Nanobody variants against a tetratricopeptide repeat protein

The target was a tetratricopeptide repeat protein from Pseudomonadota, possibly a single domain of it: MDTLTHEQIKEFCQVGDGLLESGDYKAAIGQYNLAWELIPEPKNNWEAATWELTAIGDACFLGGFFISAKESLEYAMTCPDAIGNPFLHLRLGQALYERGETDRAADVLM

The starting nanobody, numbered sequentially along its chain: EVQLVESGGGLVQAGGSLRLSCVASGIGYEMYVMAWYRQPPGNERDWVATIDDKRTRYADSVKGRFTVSRDNAKNTLYLQMNSLEPEDTATYYCWDAVDKIWGQGTLVTVSS

Predicted starting complex, target first:
Amino acid sequence: MDTLTHEQIKEFCQVGDGLLESGDYKAAIGQYNLAWELIPEPKNNWEAATWELTAIGDACFLGGFFISAKESLEYAMTCPDAIGNPFLHLRLGQALYERGETDRAADVLM
Amino acid sequence: EVQLVESGGGLVQAGGSLRLSCVASGIGYEMYVMAWYRQPPGNERDWVATIDDKRTRYADSVKGRFTVSRDNAKNTLYLQMNSLEPEDTATYYCWDAVDKIWGQGTLVTVSS
């Protein structure tokens, strides 16, 4: 990933982070999706993919968009450095629980 | 169902100007974070500009020549393109970054 693309991804993420802190979850999701679109294909080869999918999933969860949260966090689980990430496991488990997938939620949270 | 429809593309000589529009349809739809992308012939889709409630941002290649704006009352996104160059030839797409909705695109051809 070239330096300009990486810097642009970080800028969108920084804007998203500020929006998330202020409770503007839809706008935060929009900024994180802008960052996601800049990750080169195949996106799941990059550590940035794990960062962005986790951020998208977190913002979706906090905004009550549990289907989108689950989908984003599940994809993040297949990306670099995801296995053993406590926050990723916690948030995915919470999203699964909100969707009624209680057995899967318990498995992820163990 | 929400749809984004671009218009305003066409053939223009280098140095000319065009104004693109993207009209959103759908009950209860609101624009939050919107973007323009372009896909040059035979190439990948490139980010052009972004607008949200607080700021506009531009790719380096279009800074000072392109201006993104929107009219929330009309659910319409605009791209004013000035000092067009042949390298600006592309299909231009609007994108709703929140709902992840693409328009169908409008072709801009800049002749030398």

All structures here were computed, and every reported effect rests on a model's assessment of the interface rather than on a measurement.

Variant 1. The binder received T50N in CDR2, where threonine lay against target L34, and K100R in CDR3, where lysine lay against target N33. Computed binding went up, and both edits entered the baseline. N50 kept the contact with L34 and also reached target F12, while R100 stayed beside N33. The wider reach of the asparagine may have contributed, but the two edits were not tested separately.

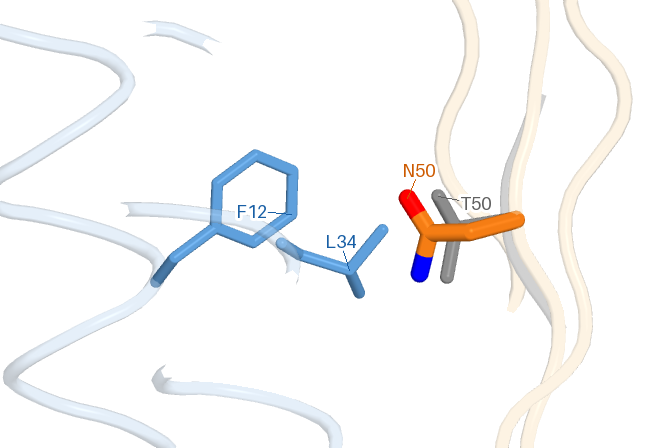
Binder edit T50N beside target F12 and L34, with the old side chain gray, the new one orange and target residues blue. Dashes in these pictures mark polar contacts in a single prediction; some don't hold up in repeat predictions, and the text doesn't count them.

Variant 2. R55S shortened a CDR2 arginine that rested on target V15. The predicted effect was neutral, and the baseline stood. The serine had no consistent contact with the target, which suggested that the arginine's contact with V15 had been worth little.

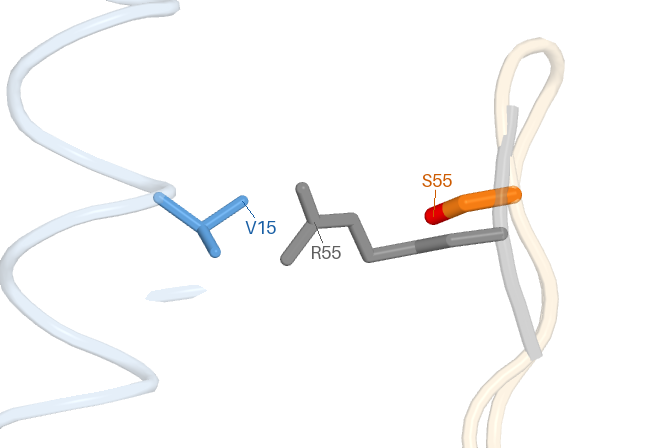
Binder edit R55S near target V15.

Variant 3. W95L replaced the CDR3 tryptophan that covered target N33, L34 and E37. This edit was expected to help and was carried forward. The leucine only grazed L34 and E37, but contacts shifted elsewhere. Binder Y32 gained a hydrogen bond to target D24 and a contact with A27, and binder Y37 hydrogen-bonded to the backbone of L34. Binder D52 lost its hydrogen bond to target Q31, and R55 drew away from V15. The smaller side chain probably let the nanobody settle differently, so the gain may have arisen away from the edited site.

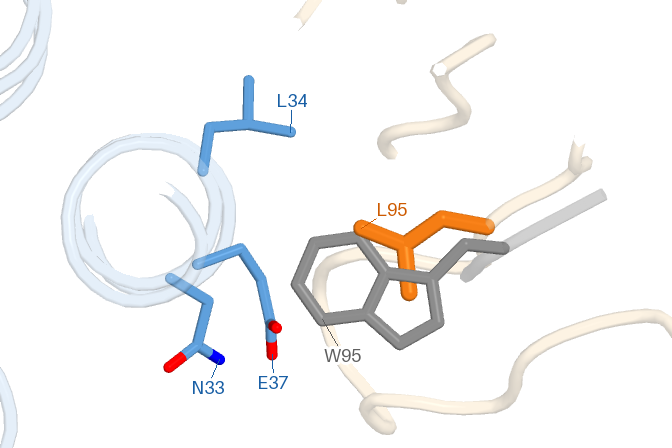
Binder edit W95L with target N33, L34 and E37.

Variant 4. A35W enlarged a CDR1 alanine that just reached target L34. In CDR2, R55D replaced an arginine now only brushing target V15, and R57F replaced one that formed a salt bridge with target E11. Computed binding fell sharply, and the edits were dropped. The model could not place the nanobody with confidence, leaving no new contacts to interpret. Tryptophan may have been too bulky at position 35, and trading away both arginines while adding an aspartate may have suited this acidic target poorly.

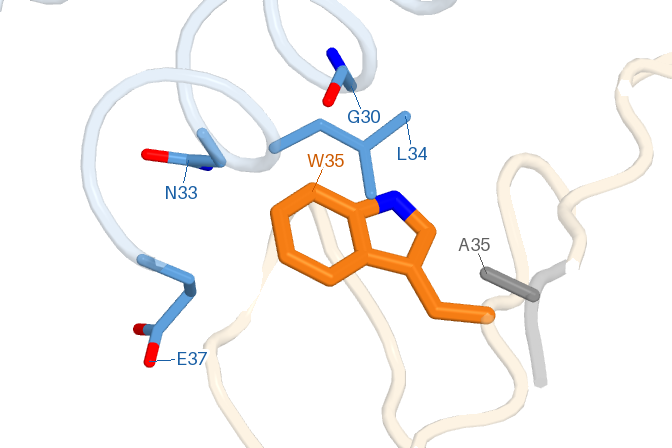
Binder edit A35W with target G30, N33, L34 and E37.

Variant 5. This variant combined A35M, N50S and A97R. Binder A35 lightly touched target L34, and N50 lay against the same leucine. A97, in CDR3, sat on target G30 and L34 and made a backbone hydrogen bond to N33. The predicted effect was strongly negative, so the baseline was unchanged. No reliable binding arrangement emerged. A glycine lets a partner approach a helix very closely, so an arginine facing G30 may have had no room, although either of the other edits could also have been responsible.

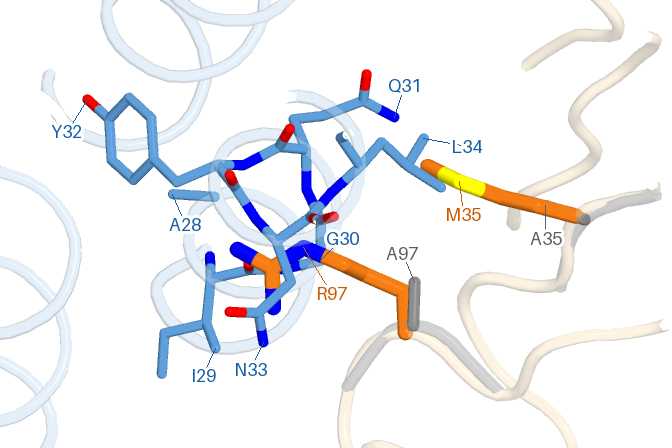
Binder edits A97R and A35M, laid onto the earlier design's pose, with the target stretch from A28 to L34.

Variant 6. R55S and R57Q replaced the arginine skimming target V15 and the one paired with target E11. L95W restored tryptophan where leucine had been in slight contact with target L34 and E37. Computed binding rose, and all three edits joined the baseline. S55 made no lasting contact, Q57 lay against target F12, and W95 again covered N33, L34 and E37. The hydrogen bond from binder D52 to target Q31 returned, while the contacts that binder Y32 and Y37 had gained in variant 3 disappeared. This sequence differed from variant 2 only by R57Q, which pointed to the glutamine as the useful edit. A neutral side chain beside F12 apparently served better than the salt bridge to E11.

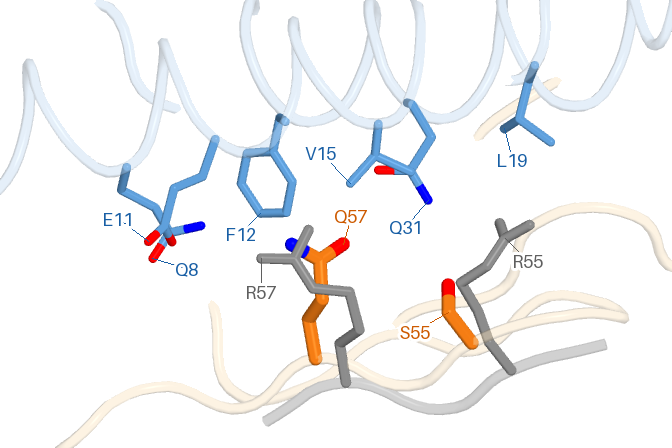
Binder edits R57Q and R55S with target Q8, E11, F12, V15, L19 and Q31.

Variant 7. D52G removed the CDR2 aspartate side chain that hydrogen-bonded to target Q31. The predicted effect was positive, and the edit was kept. Glycine made no steady contact of its own, so its contacts did not explain the gain. Removing a negative charge near an acidic target, or giving the loop more freedom, may have outweighed the lost bond. In the resulting baseline, binder N50 and Q57 hydrogen-bonded to Q31, and binder K54 formed a salt bridge with target D24.

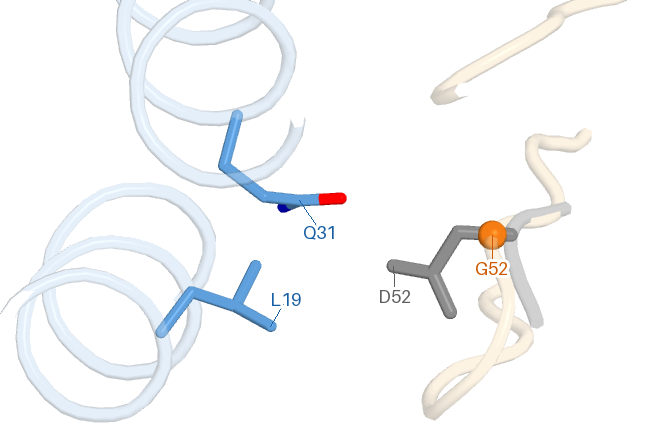
Binder edit D52G near target L19 and Q31.

Variant 8. Q57N took one methylene out of the glutamine that touched target F12 and hydrogen-bonded to Q31. Computed binding went down, and Q57 stayed. The asparagine still touched F12 but bonded to target E11 instead of Q31. Binder V33, N50 and S55 gained contacts with target L34, F12 and V15, respectively, while the salt bridge from K54 to D24 was lost. The shorter amide probably could not reach Q31, and the added nonpolar contacts did not seem to compensate.

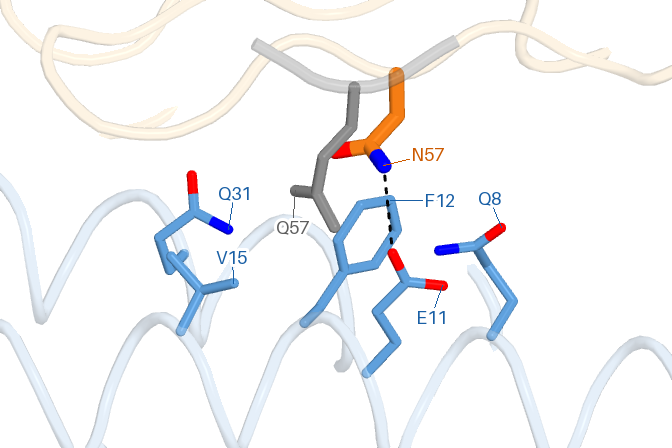
Binder edit Q57N with target Q8, E11, F12, V15 and Q31.

Variant 9. In CDR1, Y32D replaced a tyrosine lying along target K26, and V33Y replaced a valine seated on target A27 and G30. R100I replaced the arginine that touched target N33 and by now formed a salt bridge with E37. The combination was expected to hurt badly and was discarded. The model found no convincing placement for it. Tyrosine may have crowded the helix at A27 and G30, and isoleucine could not pair with E37, but the blame could not be divided among the edits.

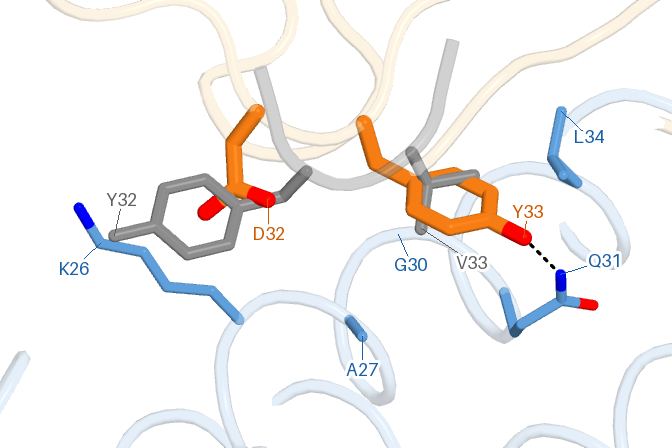
Binder edits V33Y and Y32D with target K26, A27, G30, Q31 and L34.

Variant 10. Y32T shortened the side chain beside target K26, and N50Y put a ring in place of the amide that bonded to target Q31 and touched L34. The predicted effect was negative, and neither edit was retained. T32 still met K26. Y50 lay across G30, Q31 and L34 and hydrogen-bonded to the backbone of A27. Binder V33 moved from A27 and G30 to K26, and framework W47 lost target Q8 while gaining L34. The ring appeared to displace V33 from its seat, a plausible cost, though N50Y was not tested alone.

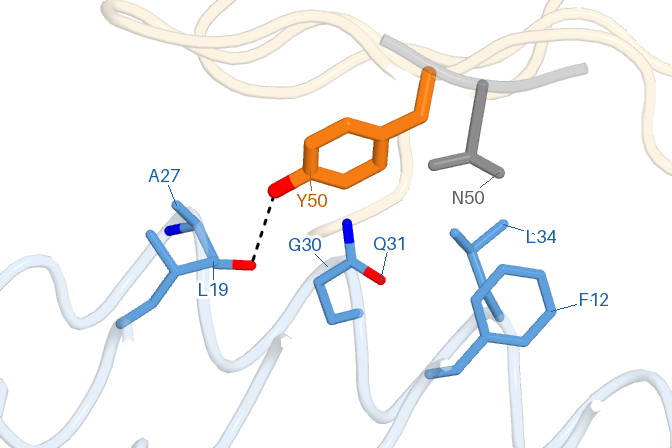
Binder edit N50Y with target F12, L19, A27, G30, Q31 and L34.

Variant 11. Y32W enlarged the aromatic residue against target K26. A97V added branching to the alanine that sat on target G30 and bonded through the backbone to N33. Computed binding dropped steeply, and the baseline held. The complex was too uncertain for its contacts to be read. As in variant 5, a larger residue at 97 may have kept CDR3 from approaching the helix, although the tryptophan remained a possible cause.

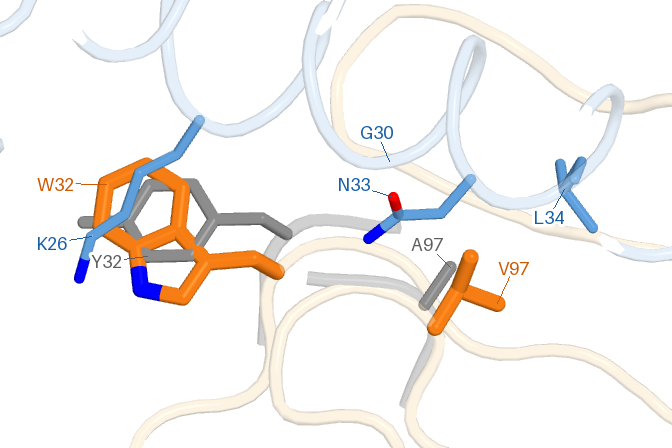
Binder edits A97V and Y32W with target K26, G30, N33 and L34.

Variant 12. V33I lengthened the valine on target A27 and G30, V98Y enlarged a CDR3 valine touching target K26, and R100P replaced the arginine beside target N33 and E37. The predicted effect was large and negative, so the edits were set aside. I33 kept its partners and added L34, Y98 touched K26 and I29, and binder Y37 reached target E37. However, P100 only brushed N33, and the salt bridges from R100 to E37 and from K54 to D24 were gone. Those losses, or proline's constraint on the CDR3 backbone, may have outweighed the extra packing.

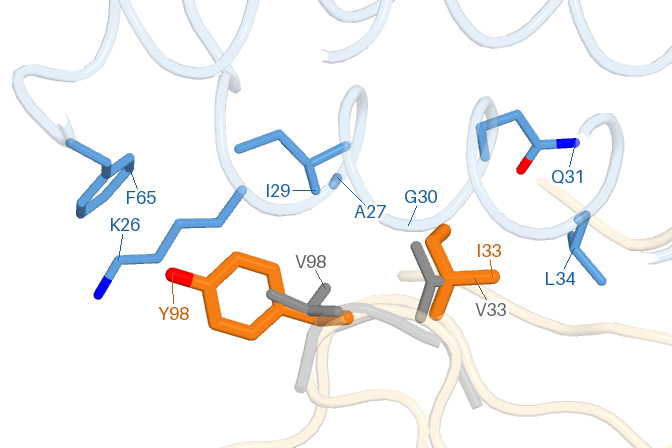
Binder edits V33I and V98Y with target K26, A27, I29, G30, Q31, L34 and F65.

Variant 13. V33M was the sole edit, again at the valine resting on target A27 and G30. Computed binding went down markedly, and valine was retained. Methionine kept those contacts and extended to Q31. Binder Y32 gained contacts with target D24 and A27, including a hydrogen bond to D24, while binder K54 lost its salt bridge to that aspartate. The longer side chain probably disturbed a close fit against the helix. That reading also agreed with variants 9 and 12, both of which had enlarged this position.

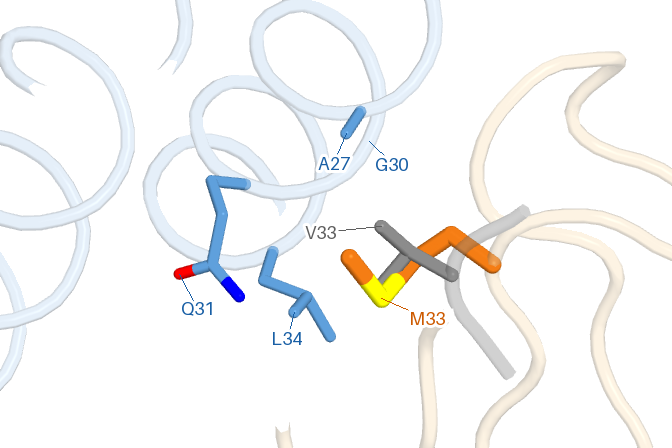
Binder edit V33M with target A27, G30, Q31 and L34.

Variant 14. S55T added a methyl group to a serine in marginal contact with target V15 and Q31. The edit was expected neither to help nor to hurt, and serine remained in the baseline. Threonine made firmer contact with V15. As in variant 2, touching this valine seemed to matter little.

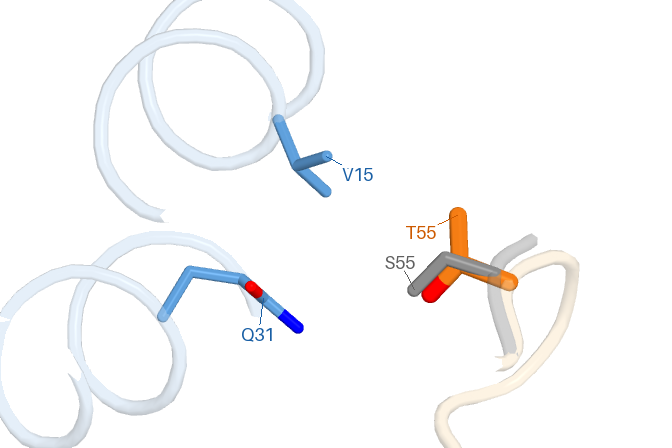
Binder edit S55T with target V15 and Q31.

Variant 15. Y32F removed the hydroxyl from the ring beside target K26. N50V replaced the asparagine bonded to target Q31 and touching L34, and R100I replaced the arginine that met target N33 and paired with E37. Together they were expected to hurt greatly, and none was carried forward. The model gave no dependable structure for the complex. Neither valine nor isoleucine could supply the polar interaction it replaced, which was a likely reason, though no single edit could be held responsible.

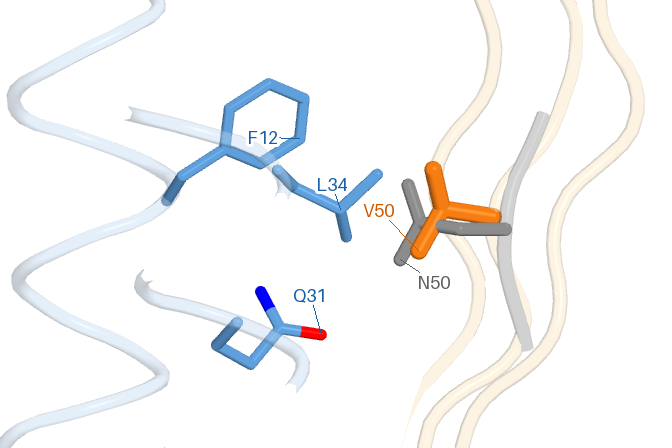
Binder edit N50V, laid onto the earlier design's pose, with target F12, Q31 and L34.

Variant 16. Y32V exchanged the tyrosine along target K26 for a small branched residue. Computed binding was essentially unchanged, and the baseline kept tyrosine. Valine touched both K26 and A27, so the aromatic ring appeared dispensable. This also made N50Y the more likely source of the loss in variant 10.

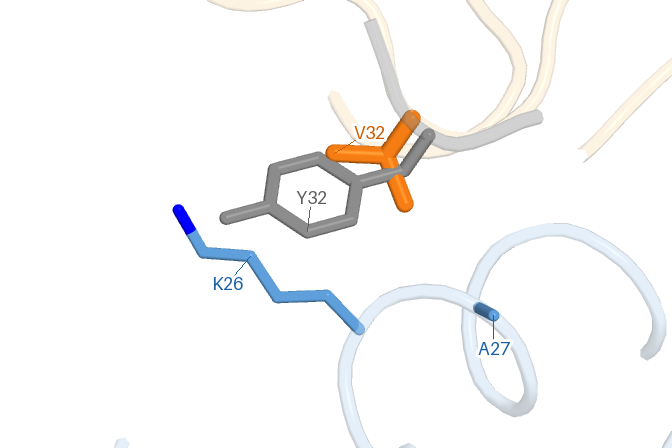
Binder edit Y32V with target K26 and A27.

The best design overall was variant 7, which differed from the start by T50N, D52G, R55S, R57Q and K100R. Its computed binding was far higher than that of the starting nanobody, and its interface was predicted with confidence.

Final sequence: EVQLVESGGGLVQAGGSLRLSCVASGIGYEMYVMAWYRQPPGNERDWVANIGDKSTQYADSVKGRFTVSRDNAKNTLYLQMNSLEPEDTATYYCWDAVDRIWGQGTLVTVSS

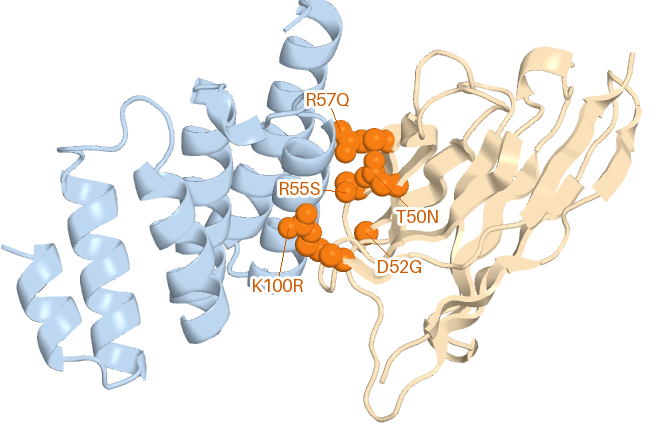
The whole final complex, with the target pale blue, the binder pale orange and the side chains that differ from the start as orange spheres.

The predictions favored a binder that fitted closely against the target helix running from K26 to E37. Compact residues suited the surface around target A27 and G30: valine at binder position 33 and, on less direct evidence, alanine at 97, whose backbone bonded to N33. Binder Y32 and V98 touched target K26, W95 covered N33, L34 and E37, and framework W47 lay against Q8 and F12. Leucine at 95 was favored in an earlier background, so tryptophan was not the only workable choice. Positions 32 and 55 tolerated some variation.

Around that core, the predictions favored neutral amides at binder positions 50 and 57 to bond with target Q31, glycine over aspartate at 52, and positive side chains at 54 and 100 to pair with target D24 and E37. The evidence for those salt bridges was indirect, since they were only lost alongside other changes. The clearest things to avoid were a long side chain at 33 and a shortened amide at 57. Enlarging 35 or 97, or replacing N50 or R100, also accompanied lower computed binding, but only in combined edits. Extra contacts were not predicted to help when they came at the expense of the close fit or these polar pairings.